# Shaping an antibody interface with FeoA

The target is the iron transporter FeoA from Paraclostridium.

Target sequence: MSVNKLSIGSSGIVDYIFGENDFTRRLLALGCIEGTKITVKKIAPLGDPIIVNFRGFDIALRKKEAEYIKIK

Starting antibody Fv, numbered sequentially along each chain: VH: QITLKESGPTLVKPTQTLTLTCSFSGFSLSNIYYAVGWIRQPPGKALEWLALIYNIYPDRHTTSLKTRLTISKDTSKNQVVLTMTNMDPVDTATYYCARDSYDTNSDDDPEMIWGQGTTVTVSS VL: ELVLTQPPSVSAAPGQKVTISCSGSSSDFESNFVSWYQQLPGTAPKLLIYDNNVRESGIPDRFSGSKSGTSATLGITGLQTGDEADYYCGTWDDDDDSYVFGGGTELTVL

The two are predicted to dock like this:
Amino acid sequence: MSVNKLSIGSSGIVDYIFGENDFTRRLLALGCIEGTKITVKKIAPLGDPIIVNFRGFDIALRKKEAEYIKIK
Amino acid sequence: QITLKESGPTLVKPTQTLTLTCSFSGFSLSNIYYAVGWIRQPPGKALEWLALIYNIYPDRHTTSLKTRLTISKDTSKNQVVLTMTNMDPVDTATYYCARDSYDTNSDDDPEMIWGQGTTVTVSS
Amino acid sequence: ELVLTQPPSVSAAPGQKVTISCSGSSSDFESNFVSWYQQLPGTAPKLLIYDNNVRESGIPDRFSGSKSGTSATLGITGLQTGDEADYYCGTWDDDDDSYVFGGGTELTVL
């Protein structure tokens, strides 16, 4: 299951991040790793991007990018 | 306190390029949680989304007009500019800009604020 | 290509309840987040509802949104003559990486 399938206000526990690119390396550098709790905080009125929170950080993701964050 | 205002020509001839400016106050595109979009409405017809510009993401354009549209920003001037090439009478519409917000820190702030619109007529 | 279908018009008397539907042409619409917009005559649109059911700041609770399956619904209770307007639904189309509006619904308060 991926973060892009979570409802607003829902949380998941990160299992792994799919792929090796600048986006996934940035997430790792911010501490988005296996066992990290990630919460969908808000979705823009136009529906893309979405705002997620982990480790106290609010980060804007495209829905397509959130697909790469796999949750348990 | 948040305002947006569209400006540009009200009459354009077919084949000419339209340039519209959205001038806004009360927010800045230096904030990564804001975006500015353009929407048009032909007389008596439905809303049509055109384009969206972000701080840190690639611009978005409606697929049917992608080759004709350019969107740009000047963050220091609080302006967003829409350019549309090869204008045709079917492009006659009221053009709106709007601010879209996904900031989670201000629950009472509006998520979306629209400008008043500017009417553009494309005619010989 | 996602198409949002709304009834062209609805009507009801003051004080009554009305609902406006928005149907998506694709089963993928089930996971979409829908916004609703009000356009009073001669004015710019404004956001009423976003994220399916969250009211924009300043919108009274007699406006509500819901979504089930491939359909979203705007509900308006306690209708007032000032509610006479066009109403649009809208959502992001992930496949086209673009935003789409419905065709609009004209509400008449009789």

The structures and binding effects described here, however plausible, are computed predictions rather than measurements.

## Around the target's Pro45 loop and its flanking strands

Should the light Y99W variant bind worse than the starting design, our baseline? Yes, it is predicted to bind worse. Light Tyr99, in CDR-L3, rests against target Leu46. Tryptophan may be too bulky there, but the variant has no reliably modelled binding position to confirm this.

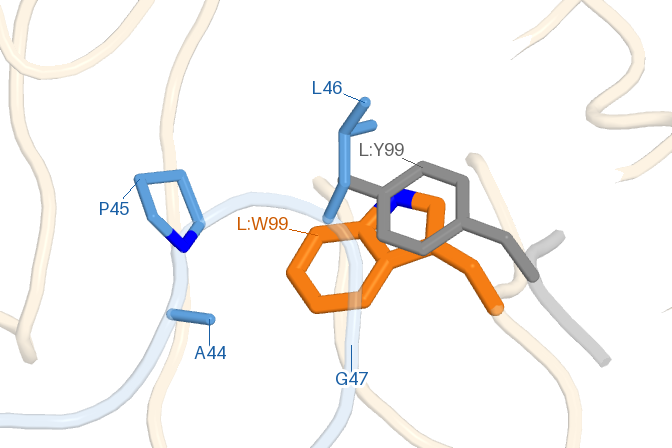
Light Y99W near target Ala44 to Gly47, with the old side chain in gray, the new one in orange and target residues in blue. These views use one predicted model apiece and draw its polar contacts as dashes; some don't hold up in repeat predictions, and the text doesn't count them.

What happens to binding if we go with heavy D103E? It is predicted to weaken. Heavy Asp103, in CDR-H3, hydrogen-bonds to target Lys42 through its own backbone. Glutamate offers the same backbone and charge, and its placement is uncertain, so the contacts leave the decline unexplained.

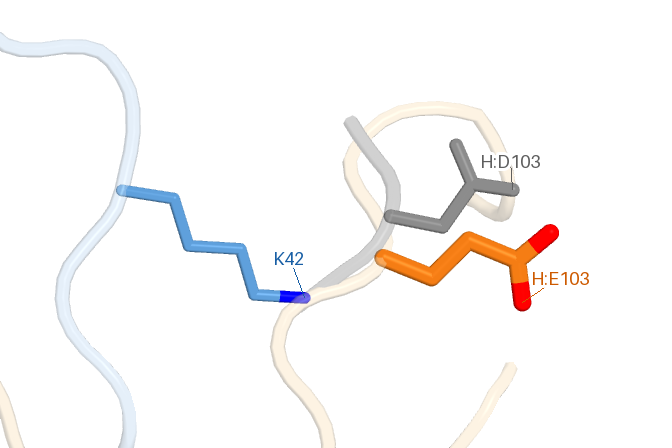
Heavy D103E beside target Lys42.

Does light S35M strengthen or weaken the complex? It weakens it, by prediction. Light Ser35, in CDR-L1, hydrogen-bonds to the backbone of target Pro45. No dependable structure emerges for the variant, but methionine lacks the hydroxyl and probably needs more room than this site offers.

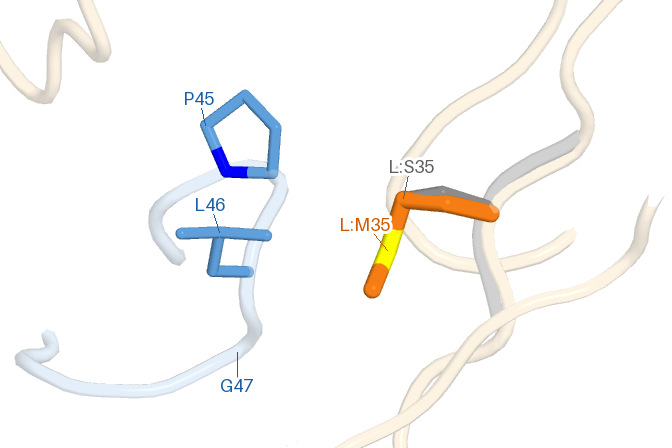
Light S35M, overlaid on the baseline's pose, with target Pro45, Leu46 and Gly47.

Would heavy Y33F make the binder better? Probably not; the prediction is worse. Heavy Tyr33, in CDR-H1, lies against target Ile51 and hydrogen-bonds to the backbone of target Asp58. Phenylalanine keeps the ring but drops the hydroxyl, which may matter in this baseline, though the variant's contacts are too uncertain to tell.

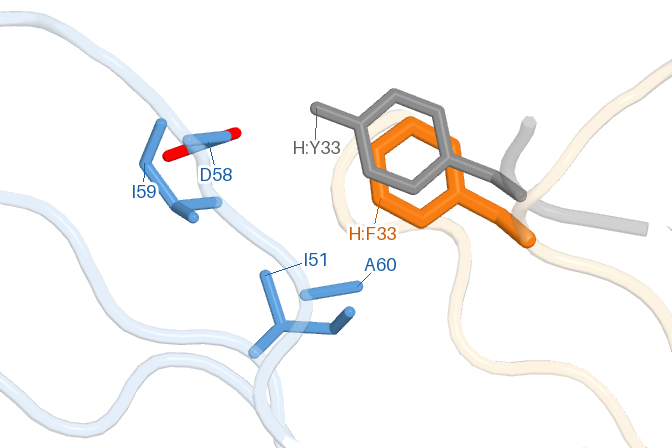
Heavy Y33F with target Ile51, Asp58, Ile59 and Ala60.

Does pairing heavy Y54H with heavy Y102I help or hurt? It hurts predicted binding. Heavy Tyr54, in CDR-H2, touches target Pro49 and hydrogen-bonds to the backbone of target Asp48, while heavy Tyr102, in CDR-H3, covers target Ala44, Pro49 and Ile51. Smaller side chains may cover this nonpolar patch less well, but the variant cannot be placed reliably and neither substitution can be blamed alone. The starting design remains the baseline.

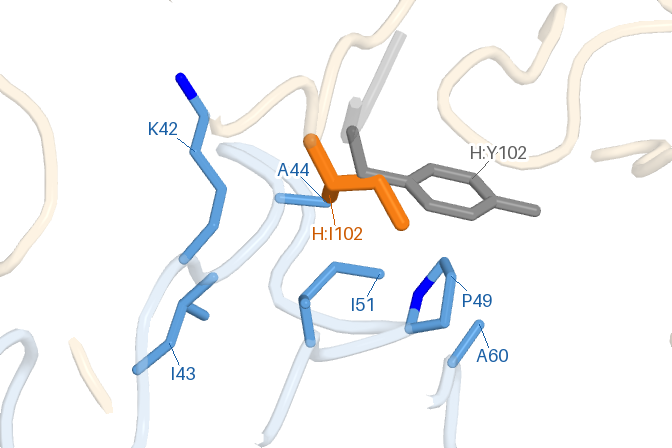
Heavy Y102I among target residues including Ala44, Pro49 and Ile51.

## The target's Arg62 and Lys42 surfaces

If you tried heavy I56L, what outcome would you anticipate? A large improvement is predicted, and this becomes the baseline. Heavy Ile56, in CDR-H2, has no lasting contact with the target, whereas leucine reaches target Ala60 and Arg62. Branching farther from the backbone probably fits that surface better.

Other contacts shift too. Heavy Tyr54 gains a hydrogen bond to target Asp48, heavy Asp100 gains one to the backbone of target Leu46, and heavy Leu52 moves from target Leu46 to Asp48. Heavy Tyr33 and Tyr57 lose their bonds to the backbones of target Asp58 and Ala60, so those bonds appear dispensable here.

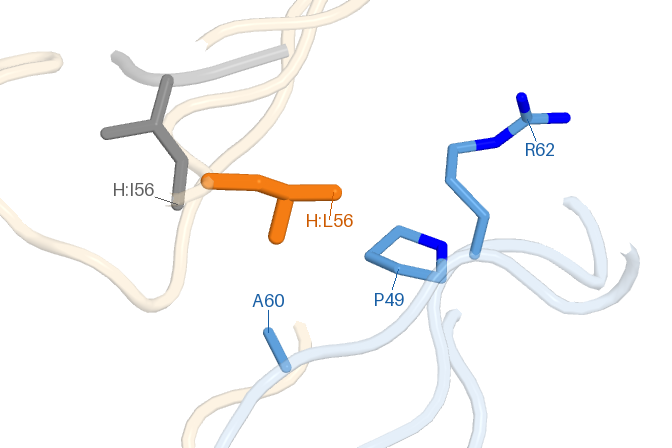
Heavy I56L with target Pro49, Ala60 and Arg62.

Should heavy E111D bind worse than this baseline? Yes, far worse in the prediction, so it is set aside. Heavy Glu111, in CDR-H3, forms a salt bridge with target Lys42 and leans on target Pro45. The shorter aspartate may struggle to reach them in these surroundings, although there is no trustworthy structure to check.

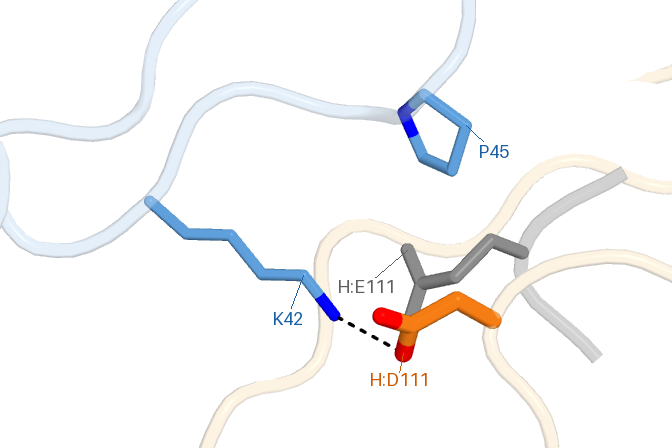
Heavy E111D with target Lys42 and Pro45.

What happens if we combine heavy S101N, heavy E111D and light F33Y? Predicted binding improves, and all three enter the baseline. In CDR-L1, light Tyr33 keeps the phenylalanine's contacts with target Ile8 and Ile43, gives up target Ser7 and adds a hydrogen bond to the Ile8 backbone.

In CDR-H3, heavy Asn101 only grazes the target, as the serine does, and heavy Asp111 loses the salt bridge. The new hydrogen bond may contribute, but this trial cannot assign credit. It does show that a substitution that is costly alone can belong to a favorable combination.

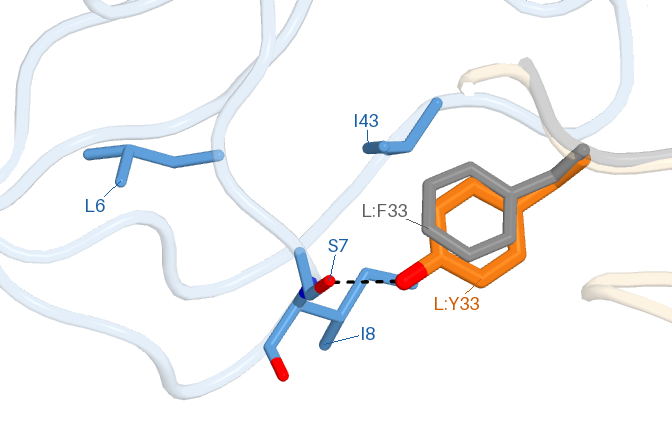
Light F33Y with target Leu6, Ser7, Ile8 and Ile43.

Does heavy D100L strengthen or weaken the complex? It is expected to weaken it, so the aspartate stays. Heavy Asp100, in CDR-H3, contacts target Pro45 and Leu46 and hydrogen-bonds to the Leu46 backbone. Leucine retains only the packing against Leu46, and heavy Tyr54 loses hydrogen bonds to target Asp48 and Arg62. Even a hydrophobic loop has a polar backbone, which seems to favor a polar partner here.

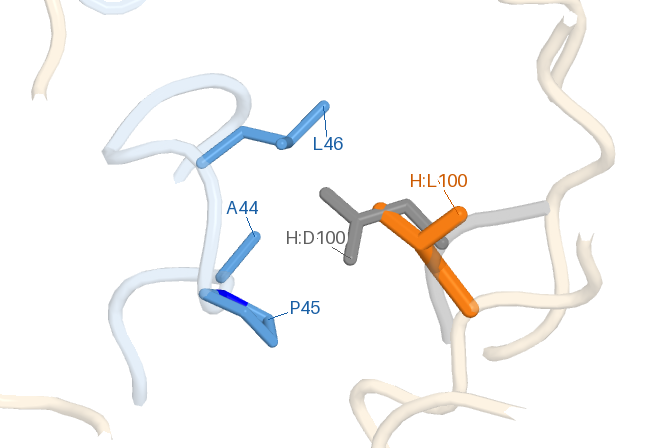
Heavy D100L with target Ala44, Pro45 and Leu46.

Would heavy T104P make the binder better? Probably not; it is predicted to be far worse, and the baseline holds. Heavy Thr104, in CDR-H3, touches target Lys42 and Ile51 and hydrogen-bonds to target Asp58. Proline sits against target Lys41, Ile51 and Asp58 but cannot make that bond. Heavy Asn105 bonds to Asp58 instead, while heavy Tyr54 loses its bonds to target Asp48 and Arg62. In this setting, proline's rigidity may unsettle the wider fit.

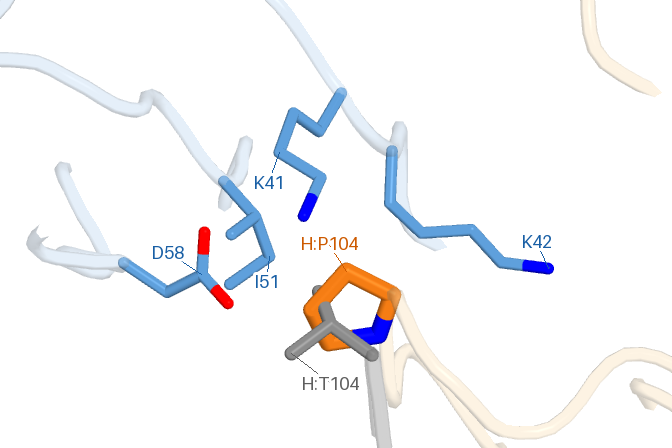
Heavy T104P with target Lys41, Lys42, Ile51 and Asp58.

Does heavy T104P together with heavy Y57F help or hurt? It helps predicted binding, and both are carried forward. Heavy Tyr57, in CDR-H2, has no persistent target contact in this baseline, but phenylalanine settles against target Pro49, Ala60, Leu61 and Arg62. Heavy Pro104 touches target Lys41 and Ile51, still without threonine's hydrogen bond.

Because proline alone fares so poorly, heavy Y57F accounts for the difference between these two trials, perhaps because a ring without a hydroxyl is easier to bury. Whether it would help without the proline is untested.

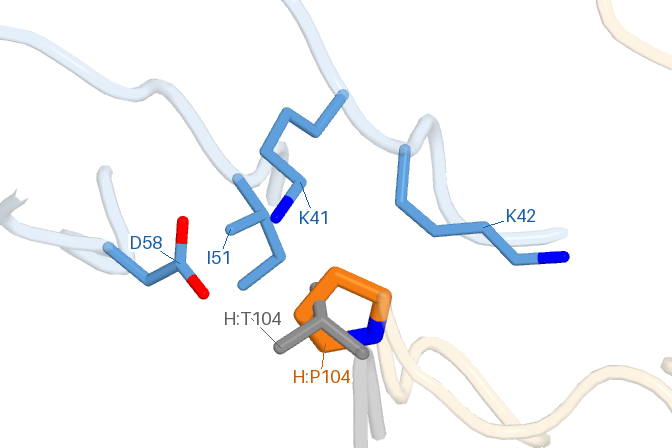
Heavy T104P in the paired variant, with target Lys41, Lys42, Ile51 and Asp58.

## The light-chain face and CDR-H1

What would you anticipate from light Y99L? A decline is predicted, so the tyrosine stays. Leucine still meets target Leu46, and light Trp92 gains contact with target Gly47, but light Tyr33 loses target Leu6 and light Asp51 loses target Ser7. With both tryptophan and leucine disfavored, tyrosine's particular shape or hydroxyl seems to matter more than hydrophobicity alone.

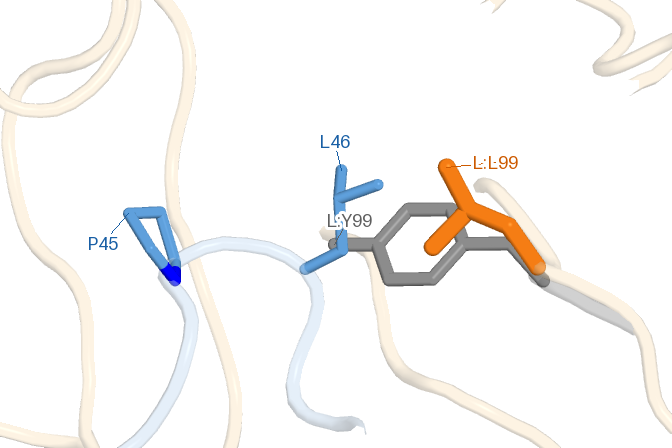
Light Y99L with target Pro45 and Leu46.

Should heavy Y34K bind worse than the baseline? No, it is expected to bind about the same, and it is not adopted. Neither tyrosine nor lysine at this CDR-H1 position engages the target consistently, which probably explains why such different chemistry matters so little.

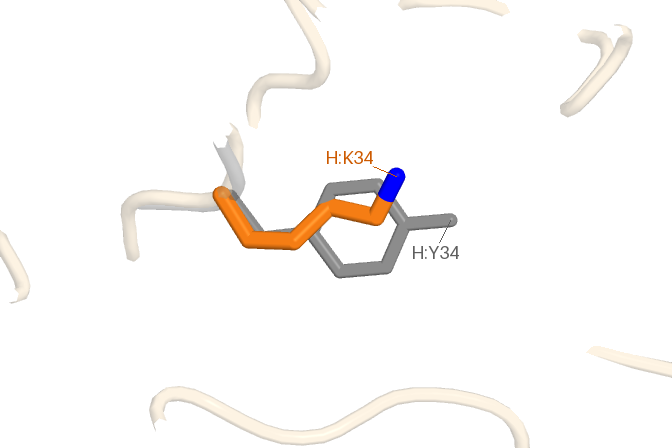
Heavy Y34K, with no target residue close enough to draw.

What happens to binding with light Y50W? It is predicted to improve, and the variant becomes the baseline. Light Tyr50, a framework residue, touches target Ile8 and Pro45. Tryptophan keeps both and extends to target Lys42 and Ile43, so its broader ring plausibly covers this patch better. Light Asp28 and Glu30 also gain salt bridges with target Lys5, although light Asp51 stops packing against target Ile8.

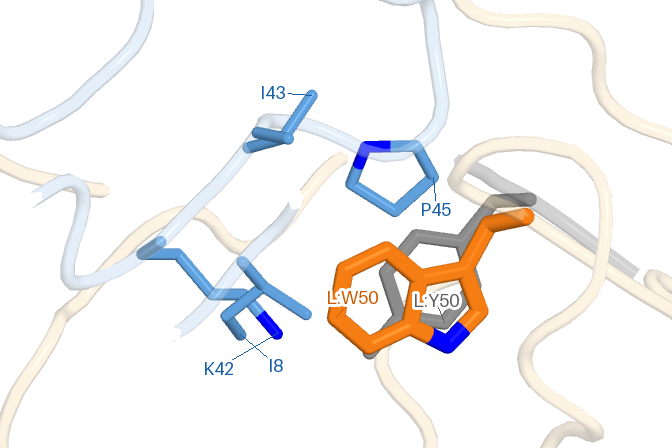
Light Y50W with target Ile8, Lys42, Ile43 and Pro45.

Do heavy Y33F, light N32F and light D51F together strengthen or weaken the complex? They weaken it in the prediction, and none is kept. Heavy Phe33 preserves the contact with target Ile51. In CDR-L1, light Phe32 loses asparagine's glancing touch on target Lys63. In CDR-L2, light Phe51 lies against target Ser7, Ile8 and Ile43 but forfeits aspartate's hydrogen bond to the Ile8 backbone. The salt bridge from light Asp28 to target Lys5 also disappears. These polar losses may explain the decline, though no substitution is isolated.

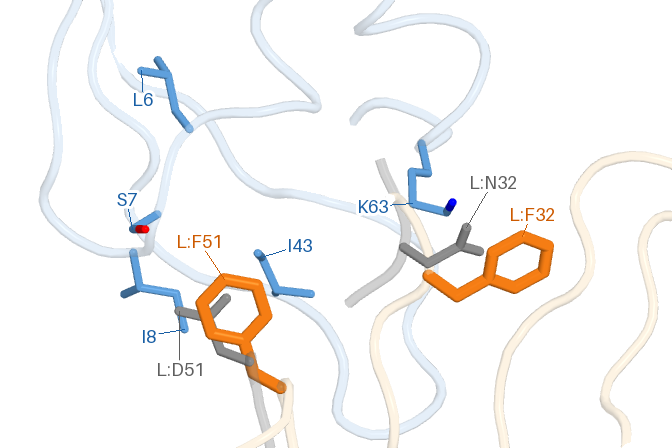
Light D51F and light N32F with target Leu6, Ser7, Ile8, Ile43 and Lys63.

## The interface as a whole

The best design carries heavy I56L, Y57F, S101N, T104P and E111D with light F33Y and Y50W. It is predicted to bind far better than the start, and its interface is modelled with confidence.

Its sequence: VH: QITLKESGPTLVKPTQTLTLTCSFSGFSLSNIYYAVGWIRQPPGKALEWLALIYNLFPDRHTTSLKTRLTISKDTSKNQVVLTMTNMDPVDTATYYCARDNYDPNSDDDPDMIWGQGTTVTVSS VL: ELVLTQPPSVSAAPGQKVTISCSGSSSDFESNYVSWYQQLPGTAPKLLIWDNNVRESGIPDRFSGSKSGTSATLGITGLQTGDEADYYCGTWDDDDDSYVFGGGTELTVL

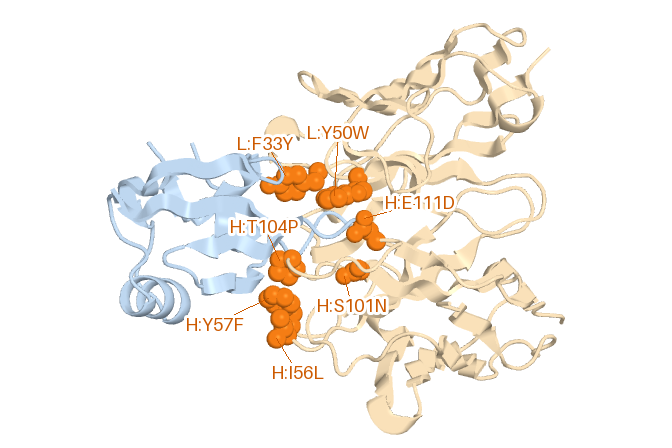
The whole final complex, with the target in pale blue, the binder in pale orange and side chains that differ from the start as orange spheres.

The predictions favor a binder that surrounds target Pro45 and Leu46 with hydrophobic and aromatic side chains, including heavy Leu52 and Met112 and light Leu47, Trp50 and Tyr99, while keeping small polar residues at light 35 and heavy 100. Target Pro49, Ile51 and Ala60 to Arg62 suit the rings of heavy Tyr33, Tyr54, Phe57 and Tyr102, and leucine is preferred to isoleucine at heavy 56.

Toward the edges, the favored design offers hydrogen bonds to the target backbone through light Tyr33 and Asp51, and acidic partners for target Lys5, Lys42 and Arg62 to Lys64. The predictions discourage trading these polar contacts for hydrophobic bulk, replacing light Tyr99 with tryptophan or leucine, and introducing heavy E111D or T104P without their accompanying substitutions.